Q: The target is a Roadblock/LAMTOR2 domain-containing protein from Halobacteriovorax.

Target sequence: MVLFTLENLPKLAHEFFCEVADLSQLTNSSLFLCRSDGVPLYVKNELNSDFDDASVGALLGGVWQAARAMASFIPESSLGEEYRLSFDTSDKGIYIVPIDLSGEEVYLGLIYFNEVNPGMVKAKLRDLSWRLQEFWSLVNIKEDKSNANLFNNITDEEMDNLFAATIQ

Starting minibinder: SKKEIEELKEAFDKVLEEYLDMAIWHIAQTGKLERLKEKFKDDEEVVREIDEILEELNKYFKPTAQKYYDRLKELRREVREAES

The two are predicted to dock like this:
């Protein structure tokens, strides 16, 4: 199923965030797309800080993993929603959403400041994560066909997922 | 027959390829329009016209995606029947 190599992932992330995504409402913030091990795949850093991108990515990953570990103590609910992490004040904070890229564990992190509407930037980040996952799944399947038969390589579940959000 | 099965799989691949191209195009166009809308956010007439275009693109895309999905399911069913 997964066609993309690790070397292609940063290129596709760059294409999405530079050519497709609308980042205009994420002012006064830094955006990080990172693998679960903290390796950054895309960074738009507007922090005035001495930390490099990899260090911030690793810190965000560590925070996410710690929060996930704590979440194991919380009873399951019937809604089945994915966790999102928020650590903020009224106008600044950190927001992290997970993305499942066909078995590759990835997260999208936002560090924001001087924000009068944190709810709006969090909603925008969730929308970006969903659009990235959709973009990724389409491109991943399309690239797979270059070396293999699509019929044999796409599962019923994957096909259903391609259409689920659109057809509902 | 074995040839019939391969022709059905090729038809499946062609239909899916067409959908993937259209879906990627749709994501790219709506993304560009959202960026343009933010660039001209202080001009309410431009924003309104862009929103109308976005609404039309999404309105057309949904029933078209349904047709592709139905066709893909039909082709997959036909392959399974031919193999049984």
């Amino acid at each position: 199923m997964v066609l993309f190599t690790l070397e292609n992932l940063p290129k596709l992330a760059h294409e999405f965030f530079c050519e497709v995504a609308d980042l205009s409402q994420l002012t006064n913030s830094s955006l990080f797309l990172c693998r679960s091990d903290g390796v950054p795949l895309y960074v738009k850093n507007e922090l005035n800080s001495d930390f490099d991108d990899a260090s911030v990515g690793a810190l965000l990953g560590g925070v996410w993993q710690a929060a996930r570990a704590m979440a194991s103590f919380i009873p399951e609910s019937s809604l089945g929603e994915e966790y999102r992490l928020s650590f903020d004040t009224s106008d600044k904070g950190i927001y992290i959403v997970p993305i499942d890229l066909s078995g590759e564990e990835v997260y999208l992190g936002l560090i924001y400041f001087n924000e009068v509407n944190p709810g709006m930037v969090k909603a925008k980040l969730r929308d970006l994560s969903w659009r990235l996952q959709e973009f990724w799944s389409l491109v991943n399947i399309k690239e797979d066909k270059s070396n293999a038969n699509l019929f044999n390589n796409i599962t019923d579940e994957e096909m259903d997922n391609l259409f689920a959000a659109t057809i509902q | 027959s074995k040839k019939e099965i391969e022709e059905l799989k090729e038809a499946f691949d062609k239909v899916l390829e067409e959908y993937l191209d259209m879906a990627i195009w749709h994501i790219a166009q709506t993304g560009k329009l959202e960026r343009l809308k933010e660039k001209f956010k202080d001009d309410e007439e431009v924003v309104r016209e862009i929103d109308e275009i976005l609404e039309e693109l999404n309105k057309y895309f949904k029933p078209t995606a349904q047709k592709y999905y139905d066709r893909l399911k039909e082709l997959r069913r036909e392959v399974r029947e031919a193999e049984s």

All structures and binding effects discussed here are predicted by computation, and none comes from an experiment.

What do the binder mutations D13Q and E17Q do together?

A: Predicted binding is about the same, so the starting design remains the running best. In the binder's first helix, position 13 trades a hydrogen bond to the backbone of target F151 for one to N147, staying against L150 and adding A148. Position 17 gives up its salt bridge with target K145 and rests on L150. The new contacts may simply offset the old.

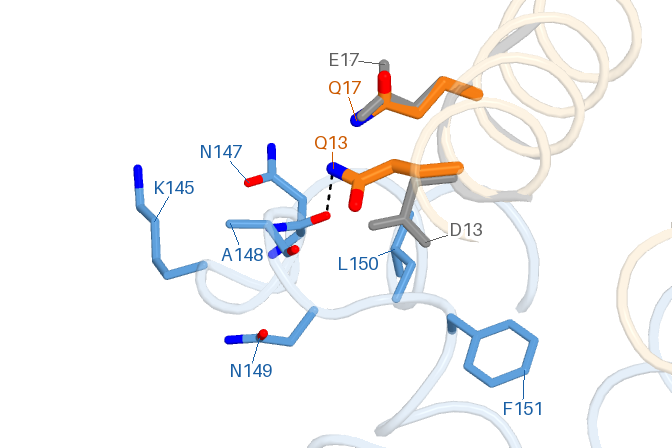
D13Q and E17Q near target K145, N147, L150 and F151, with old side chains in gray, new ones in orange and target residues in blue. The close-ups each come from a single predicted structure, whose polar contacts are dashed; the text follows the consensus of the predictions, so the two can differ.

Q: How about D21I with R35T?

A: This pair is predicted to destabilize the complex and is dropped. Binder D21 forms a salt bridge with target K142, while binder R35 hydrogen-bonds to the target backbone at E19, V20 and A21. Removing those polar links could explain the loss, but the mutant cannot be placed reliably, and neither mutation can be blamed alone.

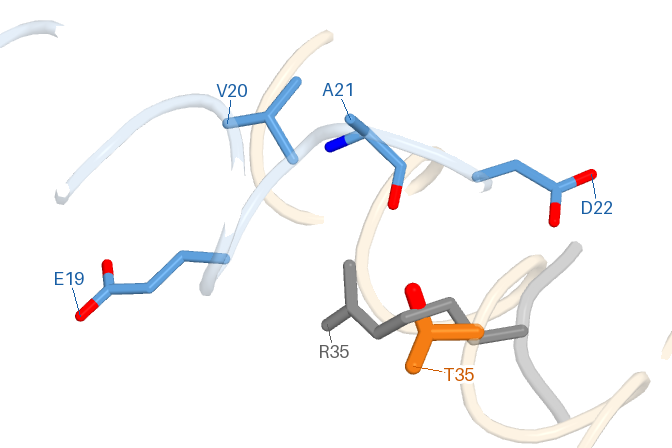
R35T beside target E19, V20, A21 and D22.

Q: What happens with L20W?

A: Predicted binding is far weaker, so leucine stays. It sits in the first helix against target L138, I141 and K142. Tryptophan may be too bulky for that spot, though the mutant's position on the target is too uncertain to show it.

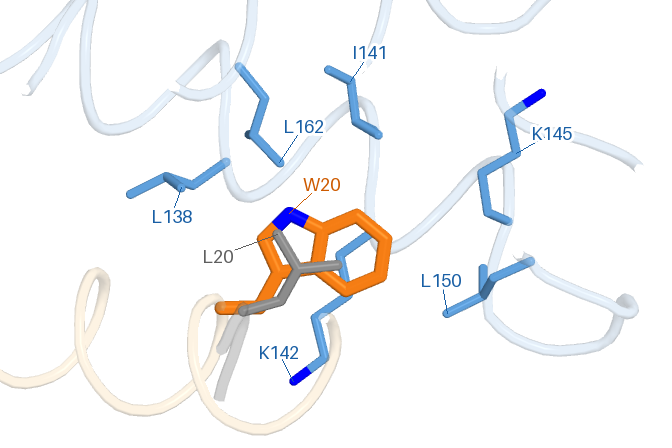
L20W with target L138, I141 and K142.

Q: And A28K?

A: It is predicted to stabilize the complex and becomes the running best. The alanine only grazes target V20, whereas lysine reaches from the first helix to form salt bridges with target E15 and E19 and lie against F135. Matching that acidic patch seems to outweigh the hydrogen bonds that binder I27 and T30 lose with target R131.

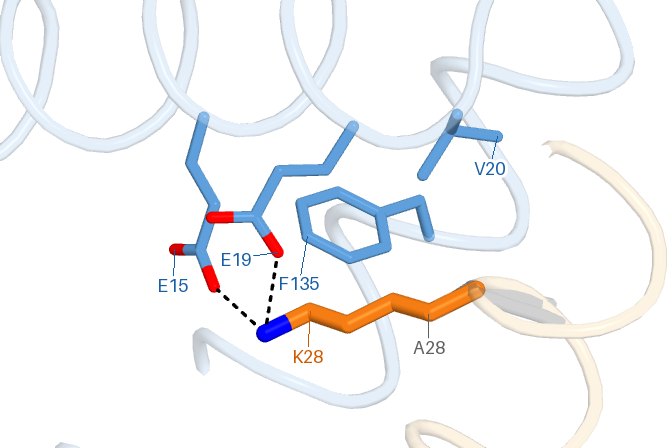
A28K among target E15, E19, V20 and F135.

Q: What comes of adding I27M and E38H?

A: A predicted gain, and both are carried forward. Methionine keeps the isoleucine's contacts with target V20, E134 and F135 and exchanges L138 for R131. Binder E38 lies close to the similarly negative target D22, while the histidine rests on target S24. A flexible side chain that fits better, relief of charge repulsion, or both could be responsible.

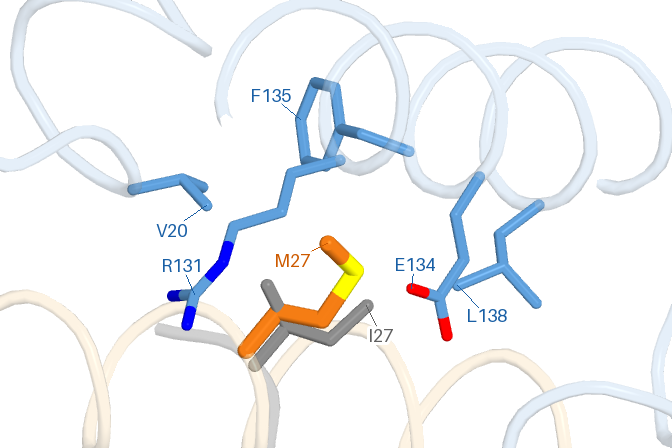
I27M with target V20, R131, E134, F135 and L138.

Q: What about F12Y with E55D?

A: Predicted binding is essentially unchanged, and neither is kept. Tyrosine still meets target F151 and I154 but lacks the phenylalanine's contact with M159, so the added hydroxyl appears tolerated without obvious benefit. Position 55, in the binder's second helix, has no lasting contact with the target in either form.

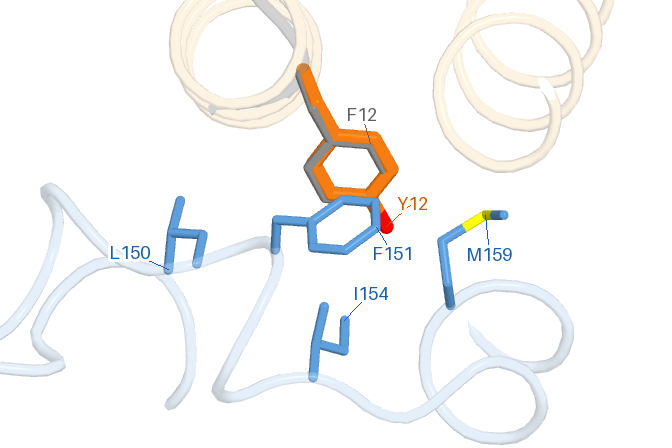
F12Y beside target L150, F151, I154 and M159.

Q: How does the mutant with K62Y and A65W fare?

A: It is expected to bind about as well as the running best, which stands. On the second helix, tyrosine touches target T166 just as lysine does. Tryptophan also settles on T166, which alanine only brushes. However, binder F61 loses target T166 and binder Y68 loses target F163, so the new rings may merely redistribute contact.

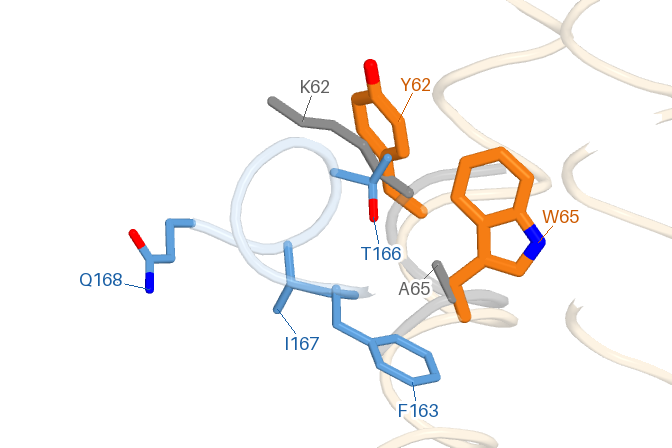
K62Y and A65W near target F163, T166, I167 and Q168.

Q: What do E17L and L20V do?

A: Predicted binding is stronger, making this the running best. Binder E17 by now only skims target L150, while leucine lies against both I141 and L150. The smaller valine keeps target L138, I141 and K142 but lets go of L162, and binder L16 now reaches target I141. The first helix may fit this hydrophobic surface more snugly, although the mutations' separate shares are unknown.

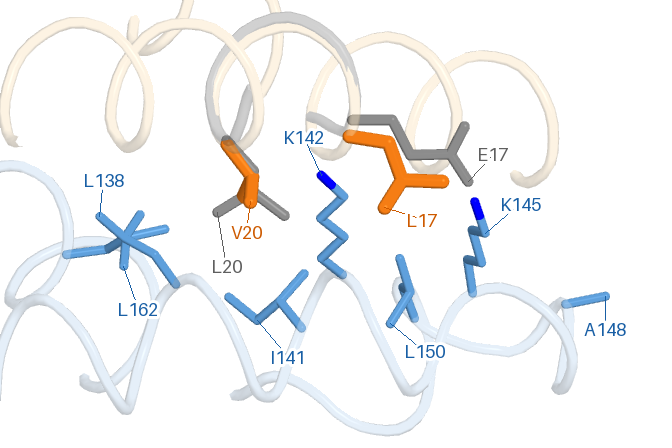
L20V and E17L with target L138, I141, K142, L150 and L162.

Q: And V20I together with L72F?

A: That gives a predicted loss, so both are discarded. Position 20 still meets target L138, I141 and K142, and position 72, on the second helix, still meets target M159 and F163. Binder L16 shifts from target I141 to M159. Extra bulk at either site might disturb the fit, but such similar contacts offer no clear explanation.

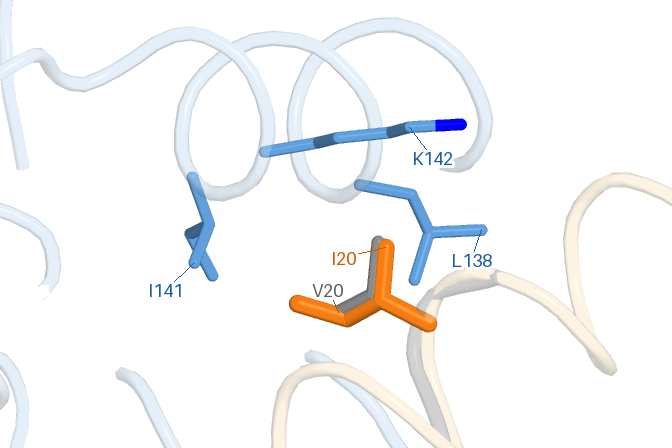
V20I beside target L138, I141 and K142.

Q: What is the effect of E34K?

A: There is no clear predicted gain or loss, and glutamate stays. Both side chains lie against target D22, and lysine removes the pairing of negative charges there. The contacts do not explain why that brings no benefit.

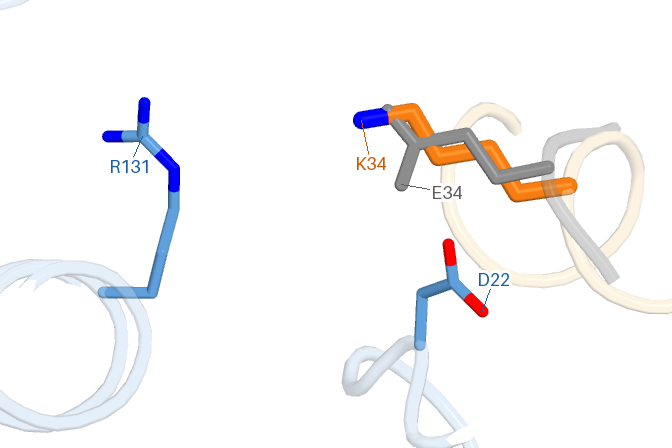
E34K with target D22 and R131.

Q: How about K9E with Y68F?

A: Predicted binding holds steady, as does the running best. Position 9 remains against target F151 but loses its hydrogen bond to N152. The ring at position 68 rests on target F163 with or without its hydroxyl. Nonpolar contact may matter more than the polar tips at these sites.

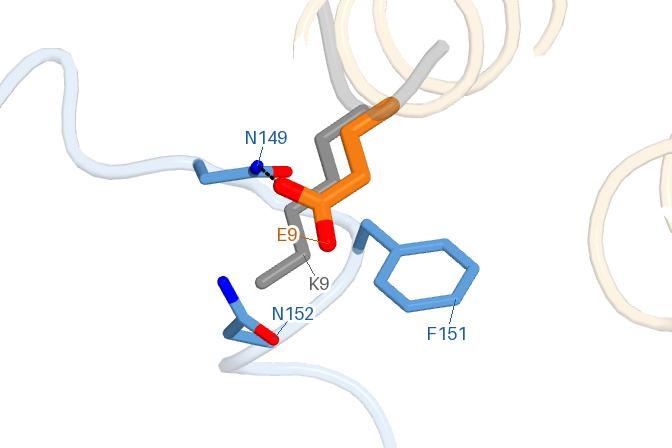
K9E near target N149, F151 and N152.

Q: What does D13N do?

A: It is predicted to leave the complex about as stable and is not adopted. Asparagine keeps the hydrogen bond to the backbone of target F151 and swaps the one to L150 for N147, while binder K9 loses its bond to target N152. With backbone groups as partners, a negative charge seems unnecessary here.

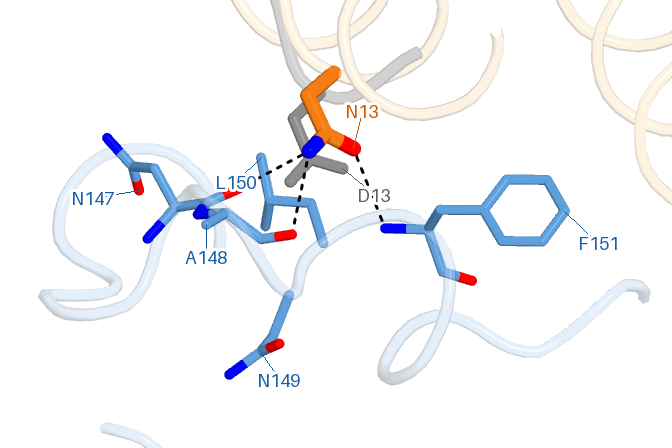
D13N alongside target N147, L150 and F151.

Q: And K28S?

A: This mutant is expected to be a weaker binder, so lysine is retained. Short, neutral serine scarcely reaches target E19, and the salt bridges to E15 and E19 disappear. Since alanine also does worse than lysine, this position probably benefits from length combined with positive charge.

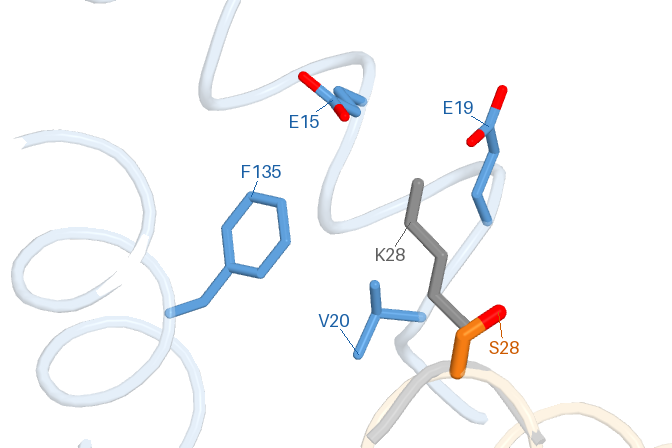
K28S with target E15, E19, V20 and F135.

Q: What happens with A82L?

A: Predicted binding hardly moves, and the running best is unchanged. Near the end of the second helix, neither alanine nor leucine engages the target consistently, so the added hydrophobic surface presumably has no partner.

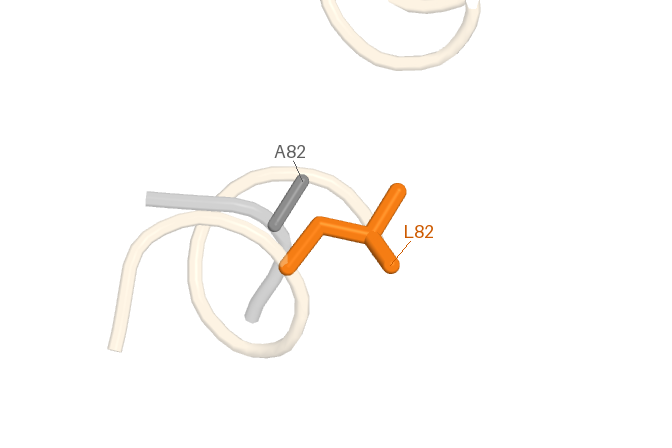
A82L, with no target residue close enough to be drawn.

Q: What about G31Y?

A: It is predicted to destabilize the complex, so glycine stays. Glycine sits in the first helix, just within reach of target E19 and V20. Tyrosine spreads over target C18 through D22 and hydrogen-bonds to the C18 backbone, but binder R35 loses its bond to the backbone of target A21. Despite the broader contact, the ring may crowd a place where the chains approach closely.

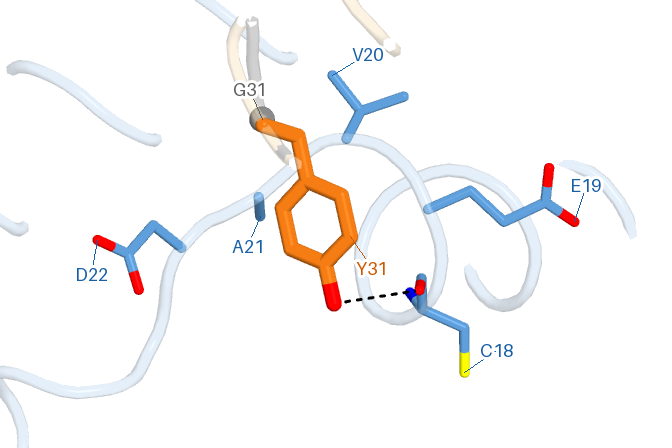
G31Y beside target C18, E19, V20, A21 and D22.

Q: How does E6A fare?

A: The predicted effect is neutral, and the mutation is left out. This site, early in the first helix, makes no persistent target contact as glutamate or alanine, which likely explains its indifference.

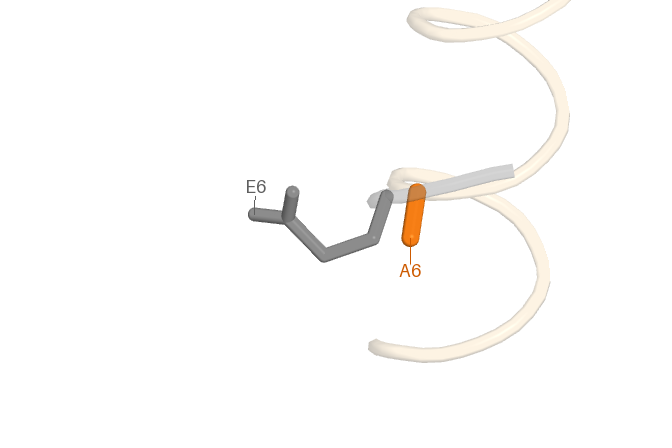
E6A, with no target residue near enough to appear.

Q: What do V20R and I24Y do together?

A: They bring a large predicted loss and are rejected. Arginine keeps target L138 and I141 and bonds to the I141 backbone, but loses K142. At position 24, tyrosine keeps target V139, exchanges L138 for F135 and hydrogen-bonds to E15. Meanwhile, the salt bridges from binder D21 to target K142 and from binder K28 to target E15 vanish. Larger, more polar side chains on this hydrophobic surface may disrupt the neighbouring charge pairs, though neither mutation is isolated.

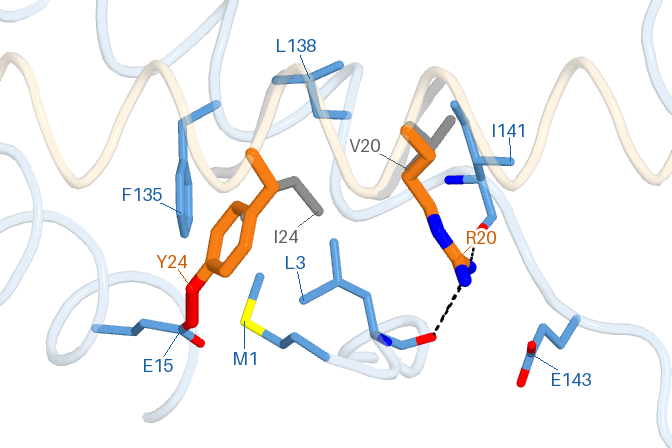
I24Y and V20R with target E15, F135, L138 and I141.

Q: Which design is best overall?

A: The one carrying E17L, L20V, I27M, A28K and E38H. It is expected to be a much stronger binder than the starting design, and its interface is modelled with confidence.

Its sequence: SKKEIEELKEAFDKVLLEYVDMAIWHMKQTGKLERLKHKFKDDEEVVREIDEILEELNKYFKPTAQKYYDRLKELRREVREAES

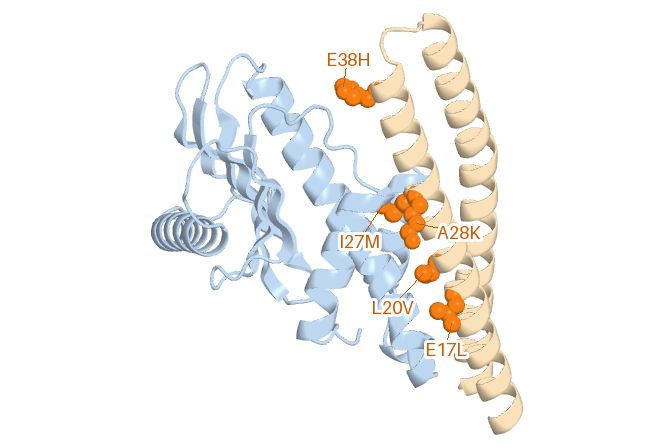
The whole final complex, with the target in pale blue, the binder in pale orange and the side chains that differ from the start as orange spheres.

Q: What does this target want from a binder?

A: The predictions favor moderately sized hydrophobic side chains along the first helix. Binder L16, L17, V20, A23 and I24 cover the target surface formed by L138, V139, I141 and L150, and binder M27 lies against target V20 and F135.

Around that strip, they favor complementary polar groups. The best-supported choice is a long, positive side chain at binder position 28, facing target E15 and E19. Binder D21, paired with target K142, and binder R35, bonded to the target backbone at E19 and A21, also look worth preserving. Histidine at binder position 38 is favored in company with M27.

Further along the interface, binder F12, Y68, Y69 and L72 supply aromatic and aliphatic contact with target F151, I154, M159 and F163, while binder R76 and R80 pair with target D156. None of the mutations tried in that region yields a predicted gain.

The predictions argue against bulky residues at binder positions 20 and 31, a short one at 28, and the pairs D21I with R35T, V20I with L72F, and V20R with I24Y. They show no benefit from the mutations away from the interface, and they favor close fit and well-placed charge over simply touching more of the target.